Substitutions in a minibinder modelled against ArsD

The target was the arsenical resistance operon transcriptional repressor ArsD from Bacillaceae: MKLEIYDPALCCPTGVCGPDVDPELTRIAADIHVLQQHKADIQRYNLAQEPEPFVQQMEVGKLMEEEGTEVLPVSVLDGKVVKTAGYPSREELSEWFGMDRGILENKPAPSRVDISIK

The starting design was a 94-residue minibinder: GNSADQRRLMADLAAEVARAGRDDRAEREAMLDLVLLAAVVWVIAQLAGTEEADERFDRVLARVERKVRAADFSPRMRRAFRRIARRLRRVRNQ

The two are predicted to dock like this:
């Protein structure tokens, strides 16, 4: 099972790359981190940093041509588009990888607490 | 081109947007999305090498141009966008 997430150019993969914190980006970063600790095969591609996957994945390229960058982020699971215009929820991730949702719900976001503004 | 050429194109266009919008973060971010959309579709057309792919790129670029005209971009950002659009059209025709 391989999940590929095609991020928009403005995606910060940790959710804490500037003065603003984006809770959605923080949540997906934490969820991916936990799933990868459980050996999930998950890759992320950023449009500004890594254009090659966007060119090579025909379905993502087609969606962008037809709908614009508003279609991003796009999730591709085993080569099939499963989500557009949003990140997978914890429920979706748990279903796709066959894991207990409790594994995701109790993990803190990566890096955020360690960078602490406390 | 190859992956390195694609990365250089994206970096060049992103840098031009960043310079034109250095005083307005929201403006930079909005333009970057539009420019990178046009650039990706341009790369797809270059790799395909067909008249149909070129026509799709032309339609996407025209749609992006309409969005830029309808939006509230600064004159400096509009000039940067026009340079980018001309660049993409020239390189395609070579």
């Amino acid at each position: 099972m391989k999940l590929e997430i095609y991020d928009p150019a403005l995606c910060c993969p940790t959710g804490v790359c500037g003065p603003d914190v984006d809770p959605e980006l923080t949540r997906i970063a934490a969820d991916i981190h936990v799933l990868q600790q459980h050996k999930a095969d998950i890759q992320r591609y950023n449009l500004a940093q890594e254009p090659e996957p966007f060119v090579q994945q025909m379905e993502v390229g087609k969606l962008m041509e037809e709908e614009g960058t508003e279609v991003l982020p796009v999730s591709v699971l085993d080569g099939k588009v499963v989500k557009t215009a949003g990140y997978p929820s914890r429920e979706e991730l748990s279903e796709w990888f066959g894991m207990d949702r409790g594994i995701l719900e109790n993990k803190p976001a990566p890096s955020r607490v360690d960078i602490s503004i406390k | 081109g190859n992956s390195a050429d694609q990365r250089r194109l994206m970096a060049d266009l992103a840098a031009e947007v960043a310079r034109a919008g250095r005083d307005d973060r929201a403006e930079r971010e909005a333009m970057l999305d539009l420019v990178l959309l046009a650039a990706v579709v341009w790369v797809i057309a270059q790799l395909a090498g067909t008249e149909e792919a070129d026509e799709r790129f032309d339609r996407v670029l025209a749609r992006v141009e309409r969005k830029v005209r309808a939006a509230d971009f600064s004159p400096r950002m509009r000039r940067a966008f026009r340079r980018i659009a001309r660049r993409l059209r020239r390189v395609r025709n070579q």

The site on ArsD combined nonpolar loop residues (L10, L47, A48) with a largely helical surface bearing hydrophobic side chains (P51, V55, M64) and acidic ones (E52, E65, E70). The binder laid helix 2 across the nonpolar residues, while basic side chains on helices 1 and 3 met the glutamates. All structures and binding outcomes described here were computed, not measured. Each step was made on, and compared with, the best design so far, called the template, and substitutions were carried forward only where stated.

Step 1 made R63H in helix 3, where the arginine had hydrogen-bonded to the backbone of target E65. The substitution greatly weakened predicted binding. The variant could not be placed reliably on ArsD, possibly because histidine is too short to reach that backbone and is mostly uncharged beside an acidic surface.

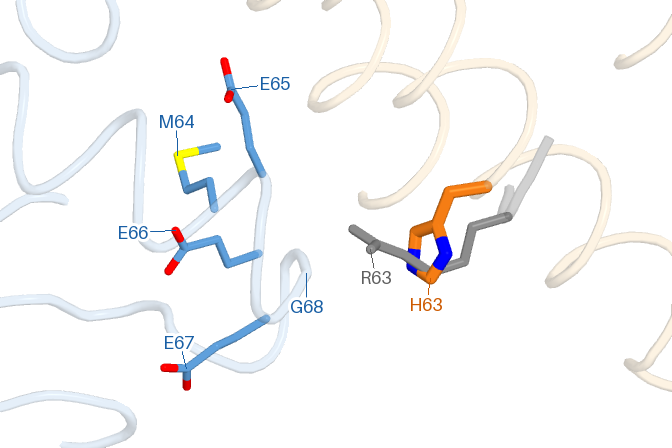
R63H beside target M64 to G68, with the old side chain in gray, the new one in orange and target residues in blue. The close-ups each come from a single predicted structure, whose polar contacts are dashed; the text goes by what most predictions agree on, which may be fewer bonds.

Step 2 made L32A in helix 2, replacing a leucine that only grazed target A9 and L10. This was a large setback for modelled binding, and no dependable complex emerged. Such light contact hardly explained the loss, although the leucine may have helped shield the edge of the interface.

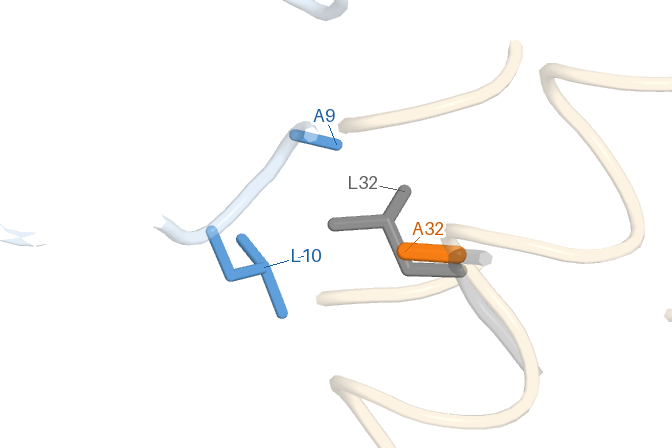
L32A beside target A9 and L10.

In step 3, D33I replaced the neighboring aspartate, which lay in marginal contact with target A9, L10 and T69. In this binder, it sharply reduced predicted binding. The binding mode became uncertain, suggesting that a branched, nonpolar side chain suited this spot less well than a small polar one.

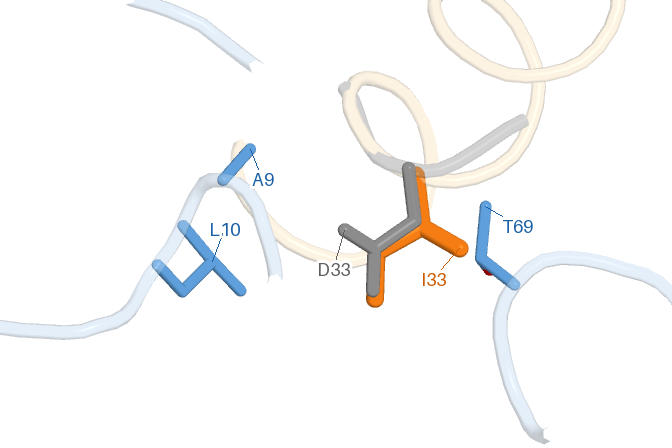
D33I, superposed on the earlier pose, with target A9, L10 and T69.

Step 4 combined E29D and V40A in helix 2. The glutamate had rested against target L10, and the valine had brushed target L47 and V55. Following these substitutions, the binder was expected to bind far less tightly, and its placement was unresolved. Shortening either side chain could have cost packing, but their effects were not separated.

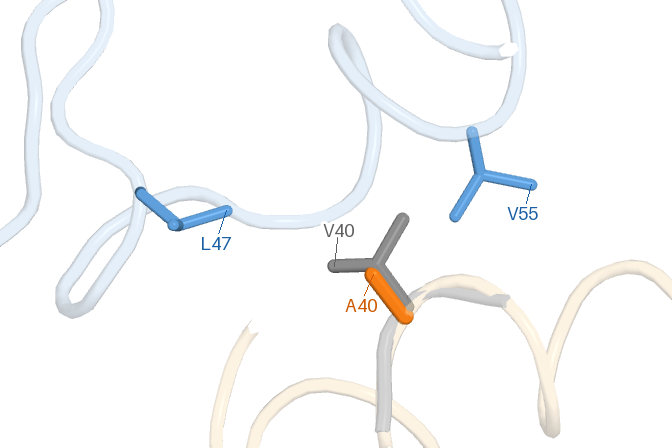
V40A, superposed on the earlier pose, with target L47 and V55.

Step 5 made E29M alone, again changing the glutamate against target L10. It left predicted binding essentially unchanged and was not retained. The methionine packed against target A9 and L10, so reach may have mattered more than charge here.

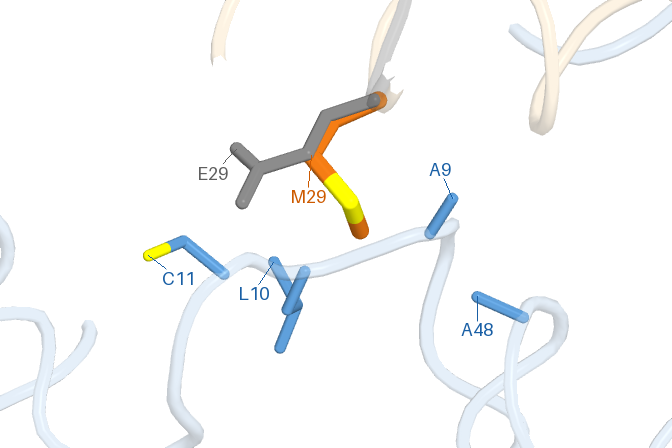
E29M with target A9, L10, C11 and A48, the old binder superposed on the new pose.

Step 6 paired D33Y with V43S in helix 2, altering the aspartate near target A9 and T69 and a valine seated on target V55. The pair was a major setback for computed binding and gave no trustworthy pose. Crowding by tyrosine, loss of hydrophobic contact with serine, or both could have been responsible.

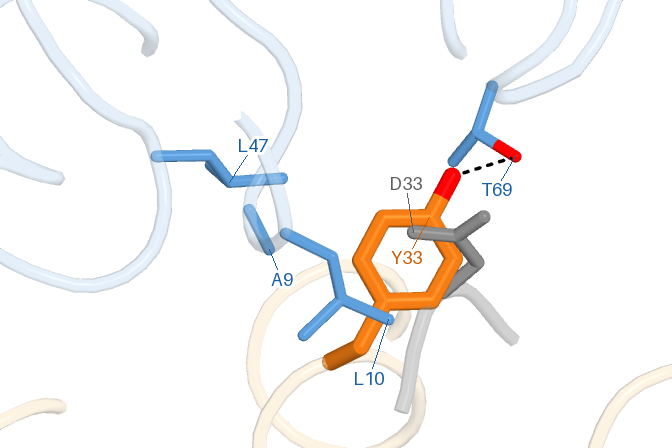
D33Y beside target A9, L10, L47 and T69.

Step 7 made N2P in the N-terminal loop, where the asparagine had no persistent target contact. It strongly boosted predicted binding, and the variant became the template. The proline packed against target V55, as binder V40 now did, and binder D33 gained a hydrogen bond to the backbone of target A9. Binder S3 and R7 lost their packing on target E52 and P51, respectively. Proline probably stiffened the loop while offering the valine a nonpolar ring.

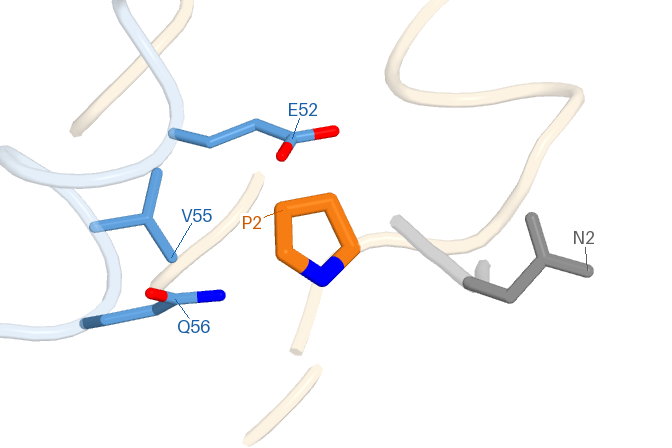
N2P with target E52, V55 and Q56, the old binder superposed on the new pose.

Step 8 introduced R25P and R28A early in helix 2. Binder R25 had grazed target C12, while R28 had no consistent partner on ArsD. After these changes, the binder was predicted to bind much less tightly. Neither new residue held a target contact, and the contacts did not explain the loss. A disturbed helix or reduced positive charge may have contributed.

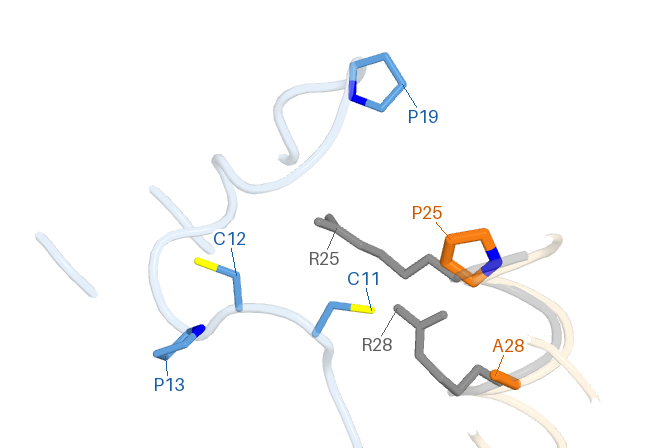
R25P and R28A with target C11, C12, P13 and P19.

Step 9 combined L36P in helix 2 with K67I in helix 3. The leucine had packed against target L47 and A48, and the lysine had formed a salt bridge with target E70. Together they severely weakened modelled binding, leaving no well-defined complex. Proline could have distorted the central helix, and isoleucine cannot pair with a carboxylate.

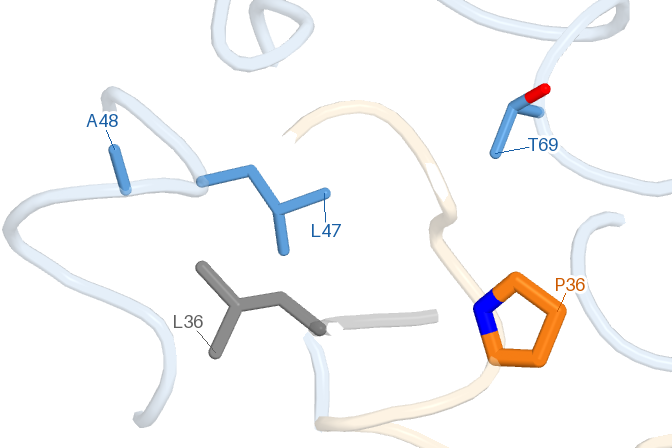
L36P, superposed on the earlier pose, with target L47, A48 and T69.

Step 10 made R56M in helix 3, replacing an arginine salt-bridged to target E65. This was a large setback for predicted binding, and the binder had no reliable placement. Methionine is long but neutral, which pointed to the charged group as the important feature.

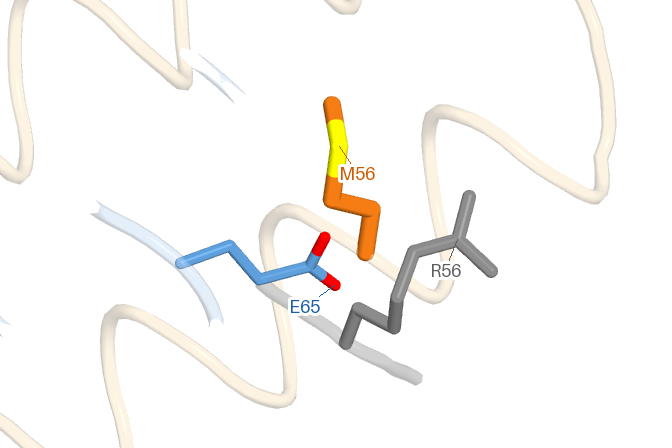
R56M beside target E65.

Step 11 joined P2M and D33F. The proline had lain against target V55, while the aspartate had bonded to the backbone of target A9 and packed against target T69. The pair greatly reduced computed binding, and the pose became uncertain. Methionine may have loosened the loop, and a phenyl ring could not have kept the hydrogen bond.

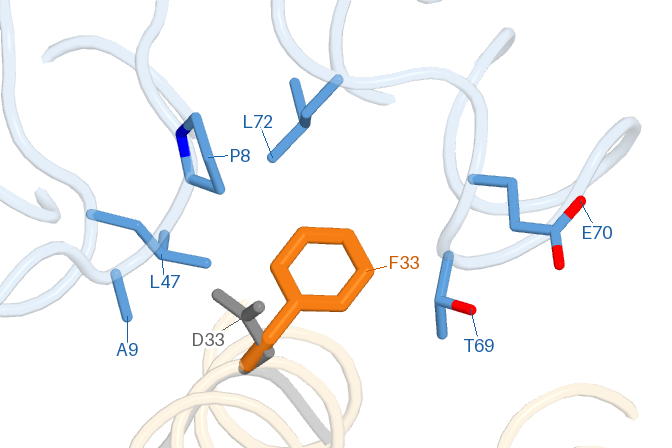
D33F among target P8, A9, L47, T69, E70 and L72.

Step 12 made L34T in helix 2, at a leucine in only faint contact with target T69. Following it, the binder was expected to bind far less tightly. No credible pose was obtained, a result the faint contact did not account for. Threonine, more polar and less suited to helices, may have unsettled the binder's own fold.

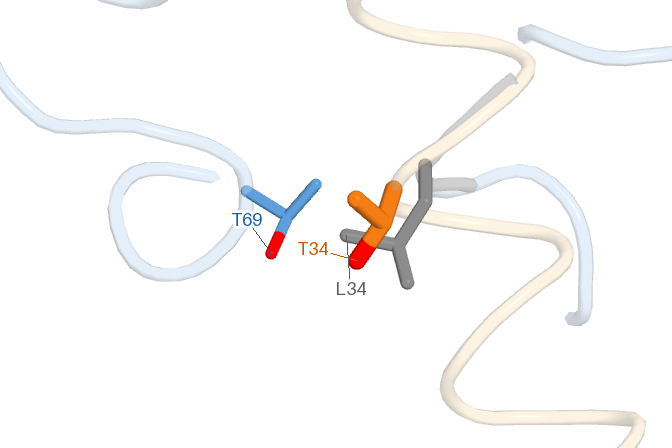
L34T beside target T69.

Step 13 combined D33N and W42L in helix 2. The aspartate had engaged target A9 and T69, whereas the tryptophan had no lasting target contact. The pair strengthened predicted binding, and both joined N2P in the template. The asparagine kept the backbone hydrogen bond and the contact with target T69 and added packing on target A9, while the leucine remained off the interface. Binder P2, M10 and R28 gained contacts with target Q56, V55 and C11, respectively. A neutral amide may have been easier to bury than a carboxylate, but an indirect benefit from W42L was also possible.

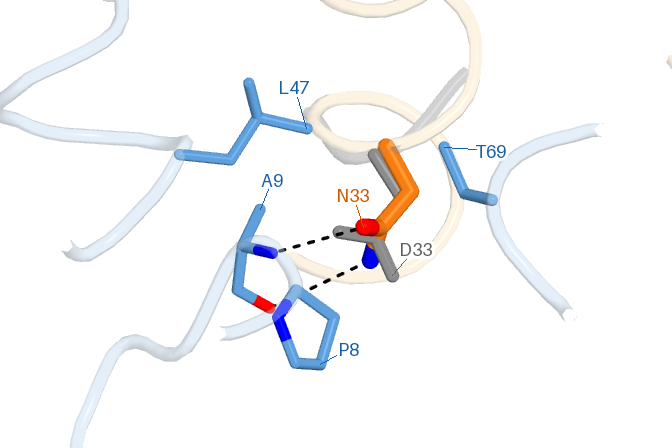
D33N among target P8, A9, L47 and T69.

Step 14 made P2Q and L36W, replacing the proline against target E52, V55 and Q56 and the leucine against target L47 and A48. Introduced together, they were a severe setback for modelled binding, with no dependable arrangement of the chains. Tryptophan may have been too bulky, and glutamine lacks proline's rigidity.

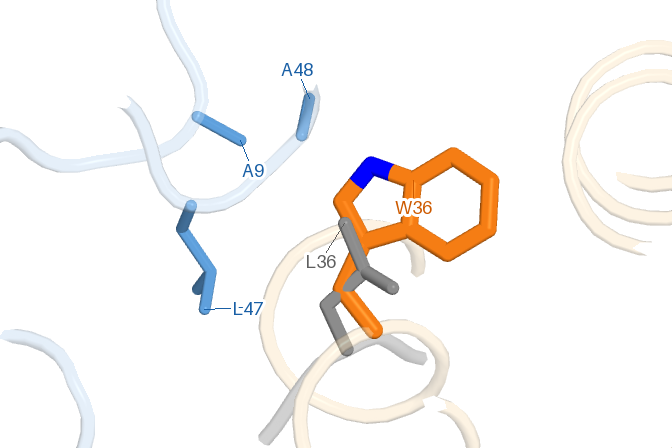
L36W beside target A9, L47 and A48.

Step 15 paired M10Q in helix 1 with L36K. The methionine had covered target P51 and V55, and the leucine target L47 and A48. In this binder, the pair sharply reduced predicted binding. The complex was unresolved, plausibly because polar groups now faced nonpolar patches, though neither substitution was tested alone.

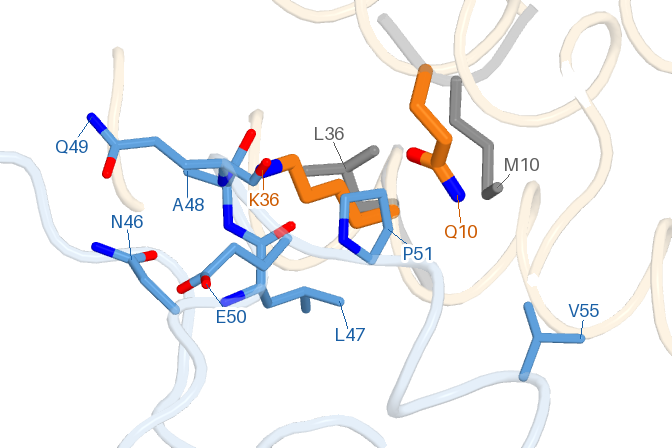
L36K and M10Q, superposed on the earlier pose, with target N46 to P51 and V55.

Step 16 combined A15R in helix 1 with R25P. The alanine had no regular target contact, and binder R25 by now packed against target C11. Following these substitutions, the binder was predicted to bind about as tightly as the template, which was kept. The new arginine found no steady partner, and the proline only skimmed target C11. This tolerance of proline hinted that R28A had caused the loss in step 8, although the template and accompanying substitution differed.

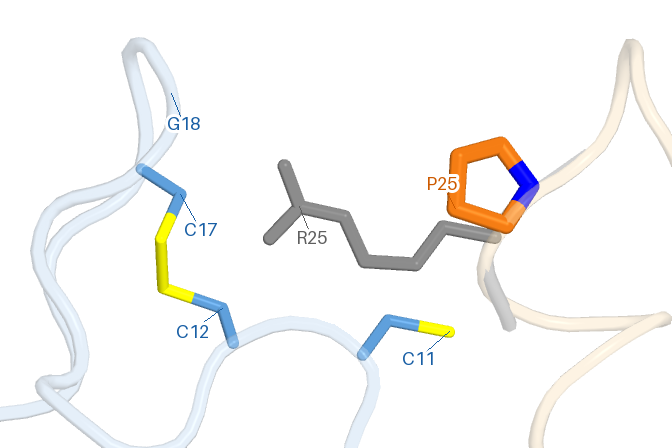
R25P with target C11, C12, C17 and G18.

Step 17 made K67Y, replacing the lysine paired with target E70. It weakened predicted binding, though less drastically than the earlier losses. The tyrosine held no lasting target contact, consistent with the loss of a useful salt bridge.

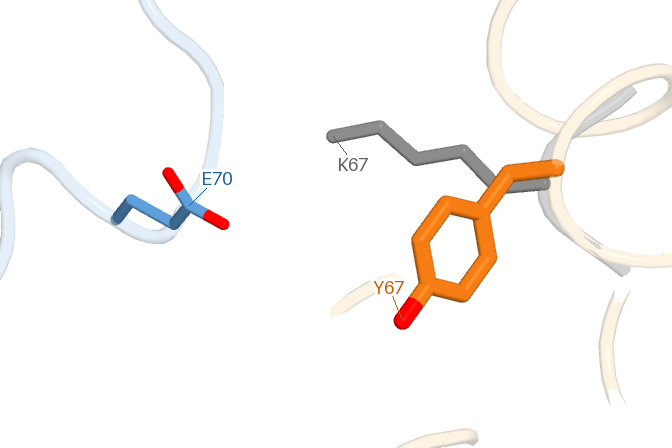
K67Y beside target E70.

The best design overall came from step 13, carried N2P, D33N and W42L, and was predicted to bind far better than the start, with a confidently modelled interface: GPSADQRRLMADLAAEVARAGRDDRAEREAMLNLVLLAAVVLVIAQLAGTEEADERFDRVLARVERKVRAADFSPRMRRAFRRIARRLRRVRNQ

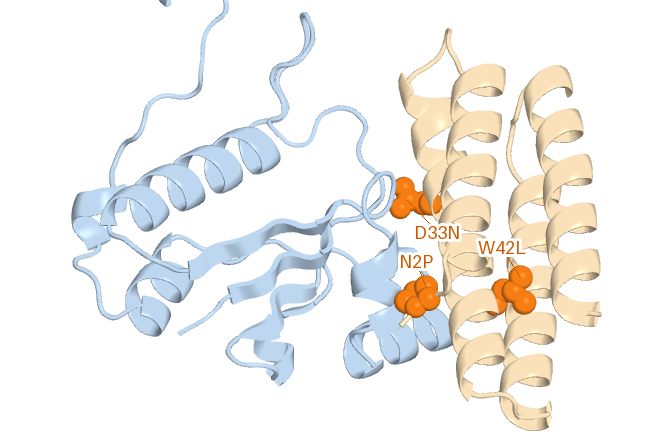
The final complex, with ArsD in pale blue, the binder in pale orange and the side chains changed by N2P, D33N and W42L as orange spheres.

Taken together, the predictions favored a hydrophobic center flanked by basic side chains. In the modelled center, binder L36 covered target L47 and A48, binder L37 met target M64, G68 and T69, and binder P2, M10, V40, V43 and I44 gathered around target V55. Among these, only the proline's benefit was isolated by a single substitution. Binder position 33 favored a small polar side chain able to bond to the backbone of target A9, while position 29 accepted either glutamate or methionine. On helix 3, the predictions favored R56 and R63 facing target E65, and K67 facing target E70. They disfavored removing those charges, placing large nonpolar or aromatic residues at position 33, or shrinking binder L32 and L34 despite their light contacts. Paired substitutions argued, less directly, against proline, tryptophan or lysine at position 36, against smaller or more polar residues around target V55, and against losing binder R28.